Side-chain swaps in a minibinder against a Novosphingobium DUF2141 protein

Target, a DUF2141 domain-containing protein from Novosphingobium sp.: MRALAAILAALALAAANQPGAPITVAVSGIAAAKGKVHVDICPETKFTREDCPWSAEAPAVAGTTTVIVRGVPPGRYAAQAYYDANGNGKADRNFIGMPTELVGFSNDVVVRLSRPKFAAAAFEHGQGPTRIGFAVRKIP

Starting minibinder, 63 residues: PLPSFWAMRNFIWEYARPARRRLRRRKRRLGVPNADEVTEADAQRILREAYPAFWDEVRRRNQ

In silico complex, binder last:
Amino acid sequence: MRALAAILAALALAAANQPGAPITVAVSGIAAAKGKVHVDICPETKFTREDCPWSAEAPAVAGTTTVIVRGVPPGRYAAQAYYDANGNGKADRNFIGMPTELVGFSNDVVVRLSRPKFAAAAFEHGQGPTRIGFAVRKIP
Amino acid sequence: PLPSFWAMRNFIWEYARPARRRLRRRKRRLGVPNADEVTEADAQRILREAYPAFWDEVRRRNQ
Repeated sequence: MRALAAILAALALAAANQPGAPITVAVSGIAAAKGKVHVDICPETKFTREDCPWSAEAPAVAGTTTVIVRGVPPGRYAAQAYYDANGNGKADRNFIGMPTELVGFSNDVVVRLSRPKFAAAAFEHGQGPTRIGFAVRKIP
Repeated sequence: PLPSFWAMRNFIWEYARPARRRLRRRKRRLGVPNADEVTEADAQRILREAYPAFWDEVRRRNQ
């Protein structure tokens, strides 16, 4: 009786200490099989900032590129992505000097010259794998 | 060198804030529906007008 209870308690503690589950992100709107797609998974305080705690890149696949962000603990997050067509980390610019990289946010939030709101982009991630999808697009 | 991608996006958003506020006030004064909306045309106008000062500020922040 007590040995069985101790084993179950140890398994519960081990499960609570497991690394987070992956978030699989389907990024649509990718023009060509060239360059990289970068995805960040961000808690509210980090959303739209640099250095969100969980990120991944994948080589671009035309149409939809799947990016898997691993080790994300349960919580409430927003995703942000950009498409780096050159793969060199440099921003491409239009004739007035603005960056031309394609950008997207979870829940397909669209912005024009304003910061996307976390609440609009937020999704829940539990103990198991999460799958989300959104498009990248040009934004001013 | 230019800042990281998200640092640049944040700078653009913060730089545009006063122009967006002025646009909203003008639309409200004129009785325009959806005065809080920034259209694509509005965004391009704001960026075009701000272009020289905007890049001067980017350079200052990266020195």

The site on the target combined strand residues, including D40, Q80, Y82, V103 and F105, with loops around T48–E50, K90–E101, V111–P116 and the terminal I139 and P140. The binder's first helix presented F5, W6 and W13 to the strands and neighbouring loops, while its second helix lay against target L113, P140 and I96. All structures and outcomes here come from computational prediction rather than measurement, and real binding may differ. Each candidate was made from and compared with the reference, the best design up to that point.

Grafting L2→P + A41→D onto the starting design was predicted to loosen its grip on the target greatly. Neither binder position had held a steady contact, and the candidate could not be placed with confidence. Proline restricts the backbone and aspartate is a poor helix former, but the contacts did not explain the loss.

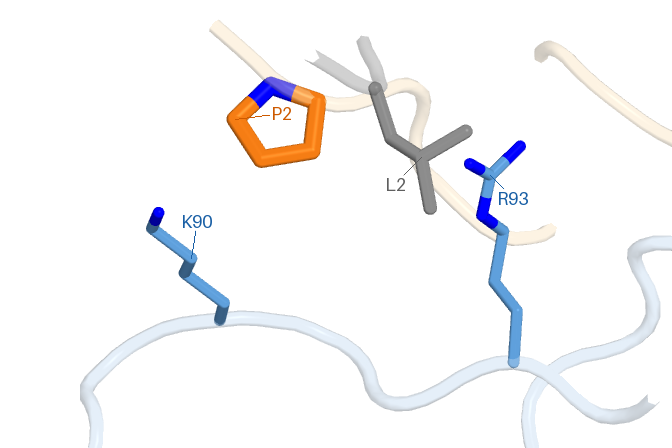
L2→P near target K90 and R93, with the old side chain gray, the new one orange and target residues blue. Only one of the repeated predictions is pictured each time, with dashes for its possible hydrogen bonds; the text follows the consensus of the predictions, so the two can differ.

For the W13→L + V38→W candidate, predicted affinity fell steeply, again with no reliable pose. Binder W13 had packed against target T48, F105 and L113–P116 and hydrogen-bonded to the S114 backbone. Leucine offers neither that broad surface nor a side-chain donor. Binder V38 had made a backbone hydrogen bond to target R112, which a bulky replacement might also have disturbed.

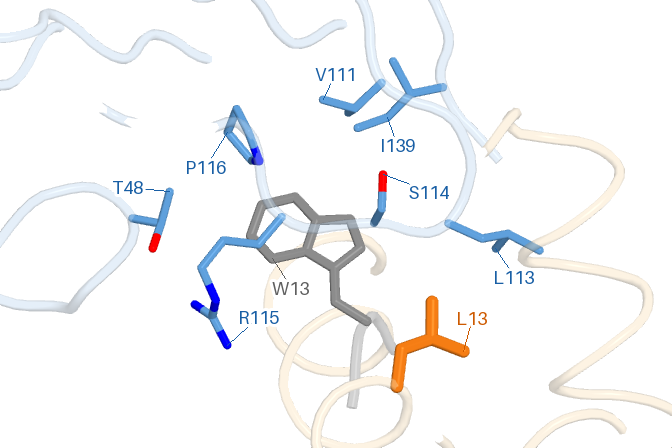
W13→L, laid onto the earlier pose, with target T48, L113–P116 and I139.

Judged against the reference, R17→K + R20→K + L23→N + P52→D conferred better predicted binding. Binder R20 had hydrogen-bonded to the target L113 backbone; K20 bonded to S114 instead and still packed on L113. K17 sat near the like charge of target R115, and positions 23 and 52 made no steady contact. The pose shifted, bringing binder L2 onto target K90 and both P3 and M8 onto A91, while contacts with P140 and M98 were lost. The new hold at the binder's N-terminus may have helped, though no single swap could be credited. All four were carried into the new reference.

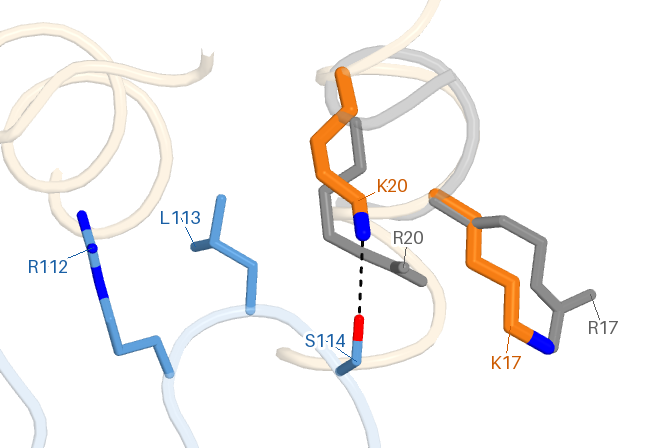
R20→K and R17→K with target R112, L113 and S114.

Adding F11→Y + L47→V tightened the modelled grip. Binder position 11 stayed out of steady contact, while the shorter V47 packed on target P140 where leucine had packed on L113. Backbone-involving hydrogen bonds appeared from binder R9 to target P140, T39 to R112 and Y51 to D92, although binder E40 lost its salt bridge to R112. The smaller side chain may have let the second helix settle closer. This candidate became the reference.

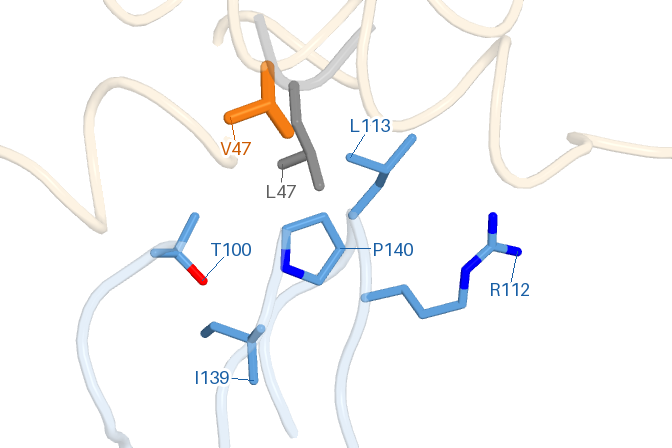
L47→V with target L113, I139 and P140.

With R9→M + Y51→Q, expected affinity rose. Binder M9 kept the packing on target I139 but gave up arginine's hydrogen bond to the P140 backbone. Q51 lost tyrosine's bond to the target D92 backbone and only grazed G97 and I139. Elsewhere, binder W6 reached target A81, Q44 packed on P140 and the E40–R112 salt bridge returned. A flexible, nonpolar methionine plausibly suited the isoleucine beside it, and the lost hydrogen bonds seemed dispensable. Both swaps were kept in the reference.

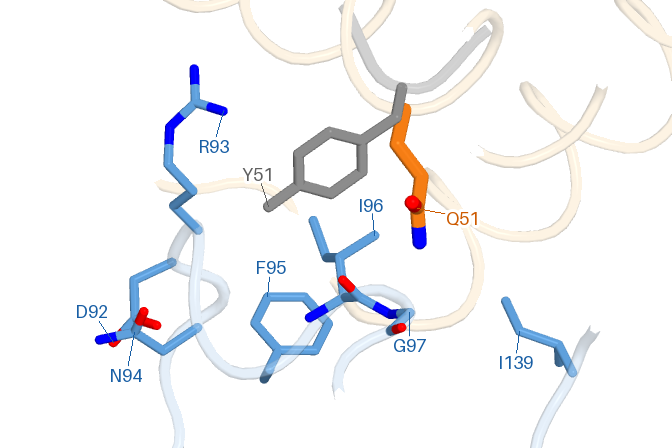
Y51→Q with target D92, G97 and I139.

Against this reference, M8→K + A16→V + E40→P + D52→E gave weaker predicted binding. Binder K8 traded methionine's packing on target I96 for contact with A91, a hydrogen bond to the D92 backbone and a salt bridge with E101. V16 still touched target L113, but binder W13 no longer did. P40 lost the salt bridge to target R112, and E52 made no steady contact. The new polar contacts apparently did not repay the losses, and the reference stood.

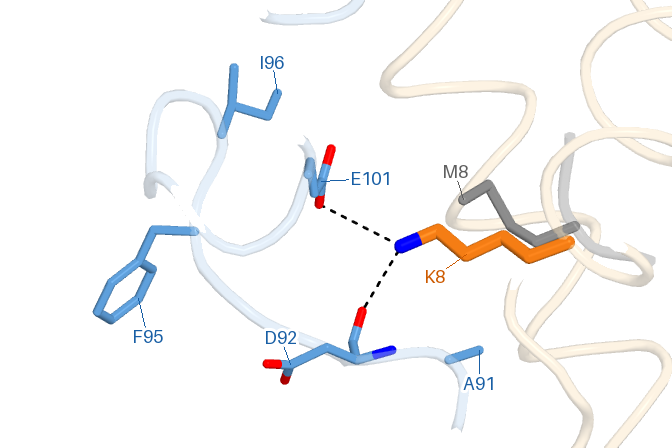
M8→K with target A91, D92, I96 and E101.

Introducing D52→A + R59→M left the predicted grip about unchanged. Binder D52 had only brushed target R93, and A52 had no steady partner. M59 removed a positive charge near that same arginine but scarcely touched it. These charges appeared to matter little, unless their effects cancelled, and neither swap was kept.

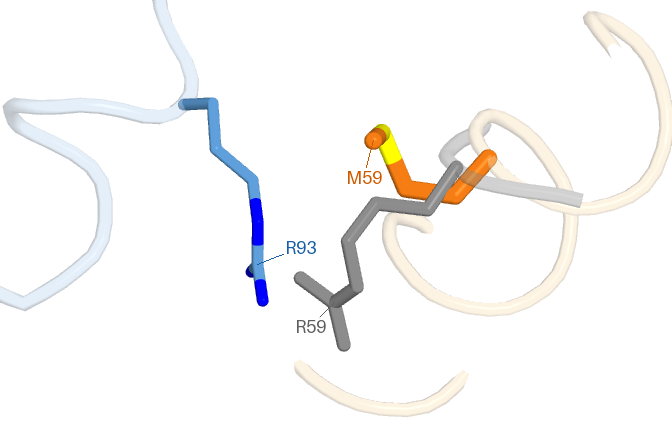
R59→M beside target R93.

For W6→L + M9→T, computed affinity dropped sharply. Binder W6 had hydrogen-bonded to target D40 and packed among R49, E50, Q80, A81, Y82, V103 and F105. L6 retained only E50. T9 still touched target I139, while binder F5 moved off V103 toward D84, K90 and A91. The pocket seemed to need a large ring with a hydrogen-bond donor, though the threonine could have contributed to the drop. The candidate was discarded.

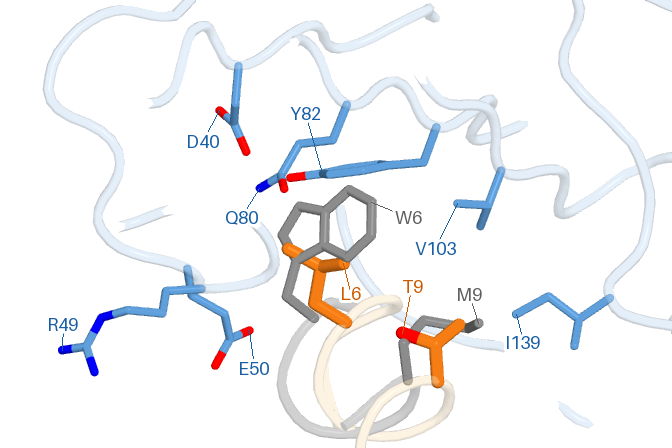
W6→L and M9→T with target D40, R49, E50, Q80, Y82, V103 and I139.

Compared with the reference, W13→E + D52→W conferred much poorer modelled binding. Binder E13 formed a salt bridge with target R115, bonded to its backbone and touched S114, but lost the packing on T48, F105, L113 and P116. W52 found no steady partner. The pose shifted, with binder F5 moving onto target F105, V111 and I139 as L2 and S4 lost K90 and E50. Charge pairing was apparently no substitute for the tryptophan's surface, and the reference was retained.

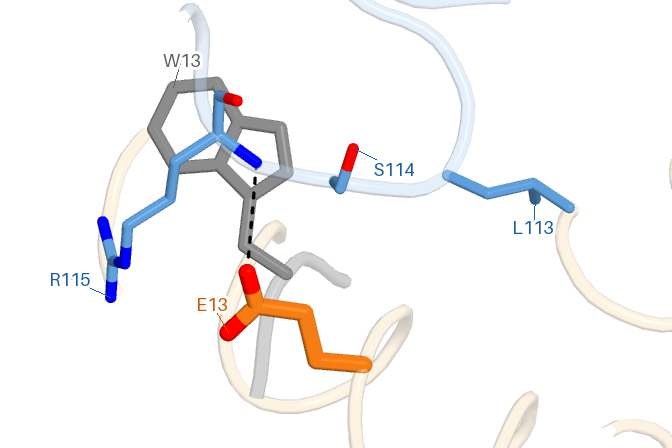
W13→E with target L113, S114 and R115, the old binder laid onto the new pose.

Grafting on T39→W + Q44→Y was expected to loosen the grip considerably. Binder T39 had made a backbone hydrogen bond to target R112, which W39 hardly reached, and the neighbouring bond from V38 also disappeared. Y44 packed on target P99 in place of P140, and binder A43 lost P140 too. The larger rings probably displaced the connecting loop and the start of the second helix. Neither was adopted.

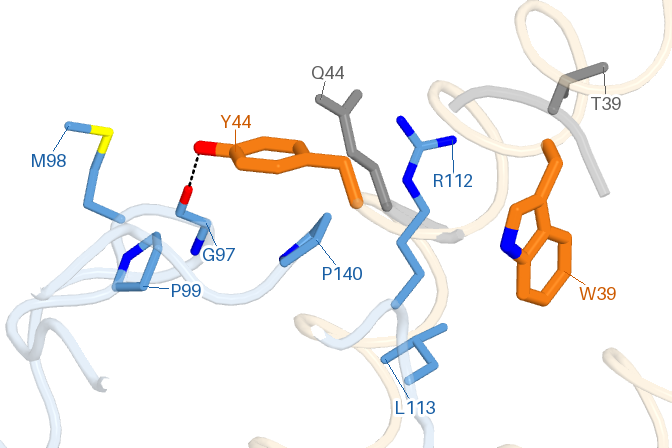
Q44→Y and T39→W with target P99, R112 and P140.

For P3→A + M9→P + N10→K + E40→L, predicted affinity fell a long way, and no trustworthy pose emerged. In the reference, binder P3 had made a backbone hydrogen bond with target A91, M9 had packed on I139, N10 had bonded to the T48 backbone and R115, and E40 had paired with R112. Proline could have broken the first helix, and lysine could have repelled target R115, but the causes could not be separated. The candidate was set aside.

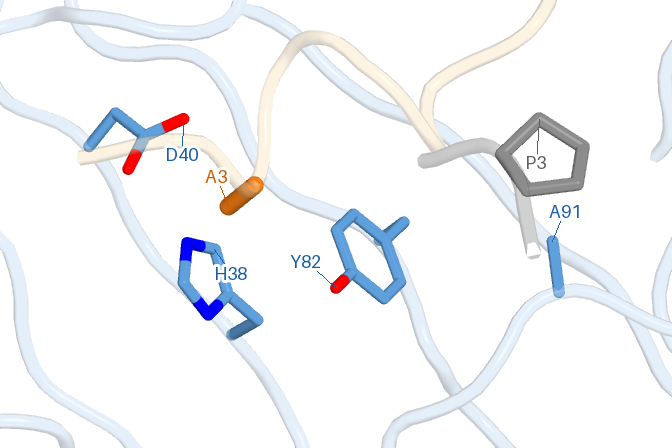
P3→A, laid onto the earlier pose, with target H38, D40, Y82 and A91.

Judged against the reference, F5→V + W13→T greatly diminished predicted binding. Binder V5 kept target Y82 and exchanged V103 for A91 and F95. T13 touched L113–R115 but lost T48, F105, P116 and the S114 backbone hydrogen bond. Binder M9 picked up T48 and F105, while the E14–R115 and E40–R112 salt bridges broke. Like the earlier replacements of W13, this suggested that a smaller side chain could not fill the space. The reference stayed.

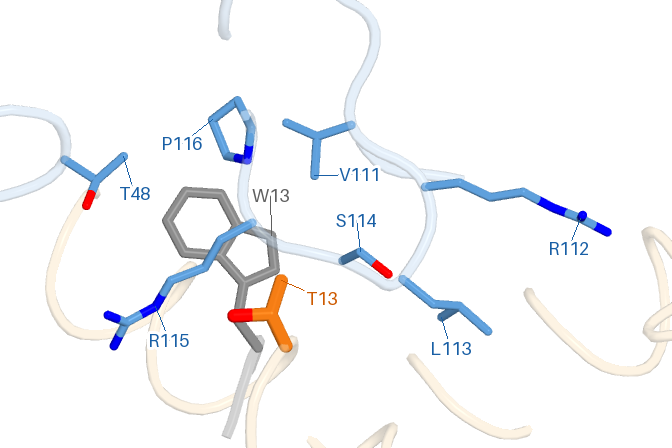
W13→T with target T48 and V111–P116.

Putting M9→R + I46→A into the reference markedly loosened its modelled grip. Binder R9 packed on target I139 and recovered its hydrogen bond to the P140 backbone, while A46 lost isoleucine's contact with L113. Binder S4 and W6 also lost packing on target E50 and A81. Since earlier references had tolerated R9, the missing bulk at position 46 was the likelier main cause, though it was not tested alone. Both swaps were dropped.

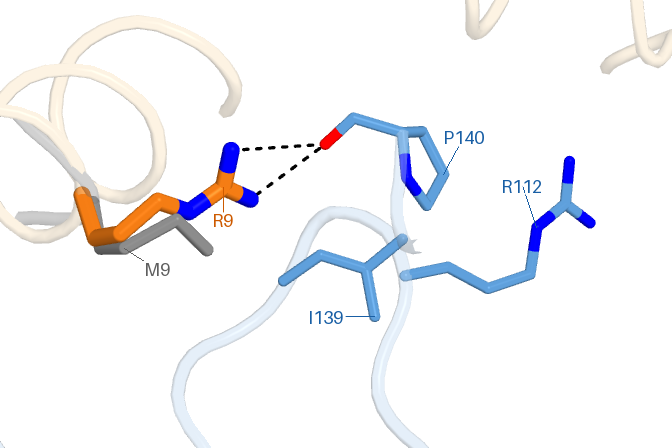
M9→R with target R112, I139 and P140.

For the A16→F + V47→M candidate, expected affinity fell heavily. Both larger side chains kept their partners, binder F16 on target L113 and M47 on I139 and P140, but binder W13 and K20 came off L113. The valine tried at position 16 had also coincided with W13 leaving L113, so crowding there was a reasonable inference. The reference was unchanged.

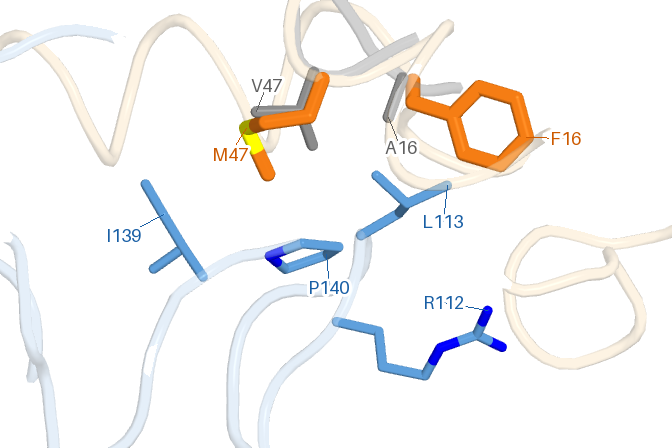
V47→M and A16→F with target R112, L113, I139 and P140.

Relative to the reference, L2→H + I12→V + E14→D + Q51→K conferred no clear change in predicted binding. Binder H2 still packed on target K90, V12 lost only a glancing contact with I139, and D14 preserved the salt bridge to R115. K51 gained packing and a salt bridge with target E101, without evident net benefit. The swaps were not carried forward.

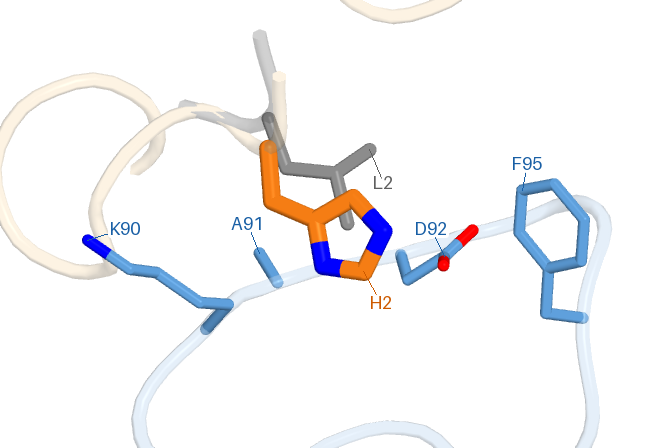
L2→H with target K90, A91, D92 and F95.

Grafting F5→Q + R59→M onto the reference left its computed grip much the same. Binder Q5 kept target Y82 but lost V103, which binder M9 then contacted. M59 again removed the like charge near target R93. An aromatic ring at position 5 thus seemed optional, perhaps because methionine covered for it. The reference was kept.

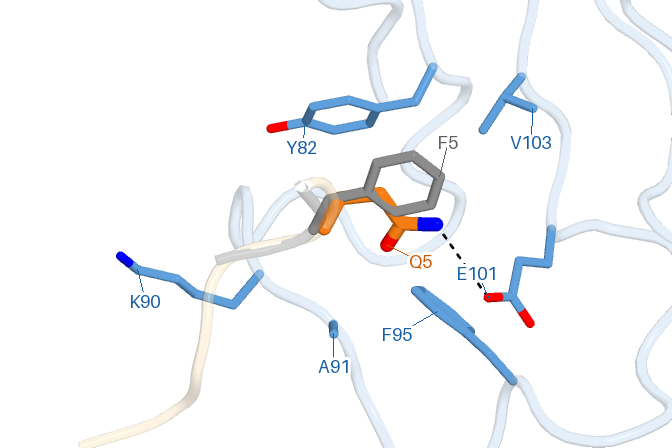
F5→Q with target Y82, V103 and neighbouring residues.

The best design overall carried R9→M + F11→Y + R17→K + R20→K + L23→N + L47→V + Y51→Q + P52→D. It was predicted to bind far better than the start, with a confidently modelled interface.

Final sequence: PLPSFWAMMNYIWEYAKPAKRRNRRRKRRLGVPNADEVTEADAQRIVREAQDAFWDEVRRRNQ

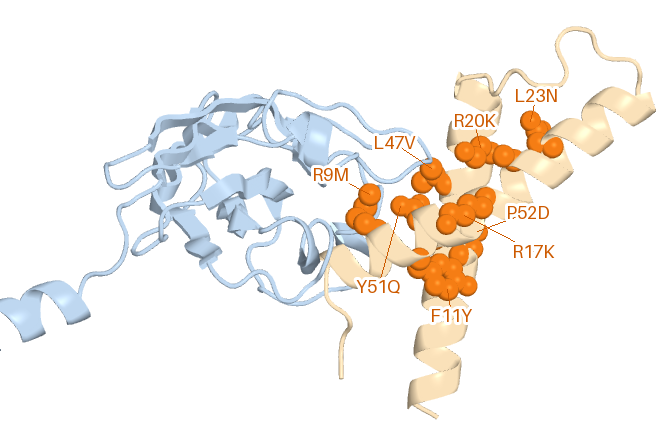
The final complex, with the target pale blue, the binder pale orange and side chains that differ from the start as orange spheres.

Taken together, the predictions favored two tryptophans on the binder's first helix: W6 in the pocket around target Y82, V103 and F105, bonding to D40, and W13 against T48, F105 and L113–P116. Around target L113 they favored a small A16, a full-sized hydrophobic I46 and K20 bonding to S114. Target I139 and P140 were best served by M9 and a compact V47. The favored polar contacts were binder N10 and an acid at position 14 facing target R115, with the V38–T39 backbone and E40 holding R112. Binder positions 2, 5, 12, 51, 52 and 59 tolerated some change. These readings all rested on combined swaps, but the predictions argued against shrinking either tryptophan or I46, adding bulk at 16, 39 or 44, putting proline in the helices, and trading packing for a new salt bridge.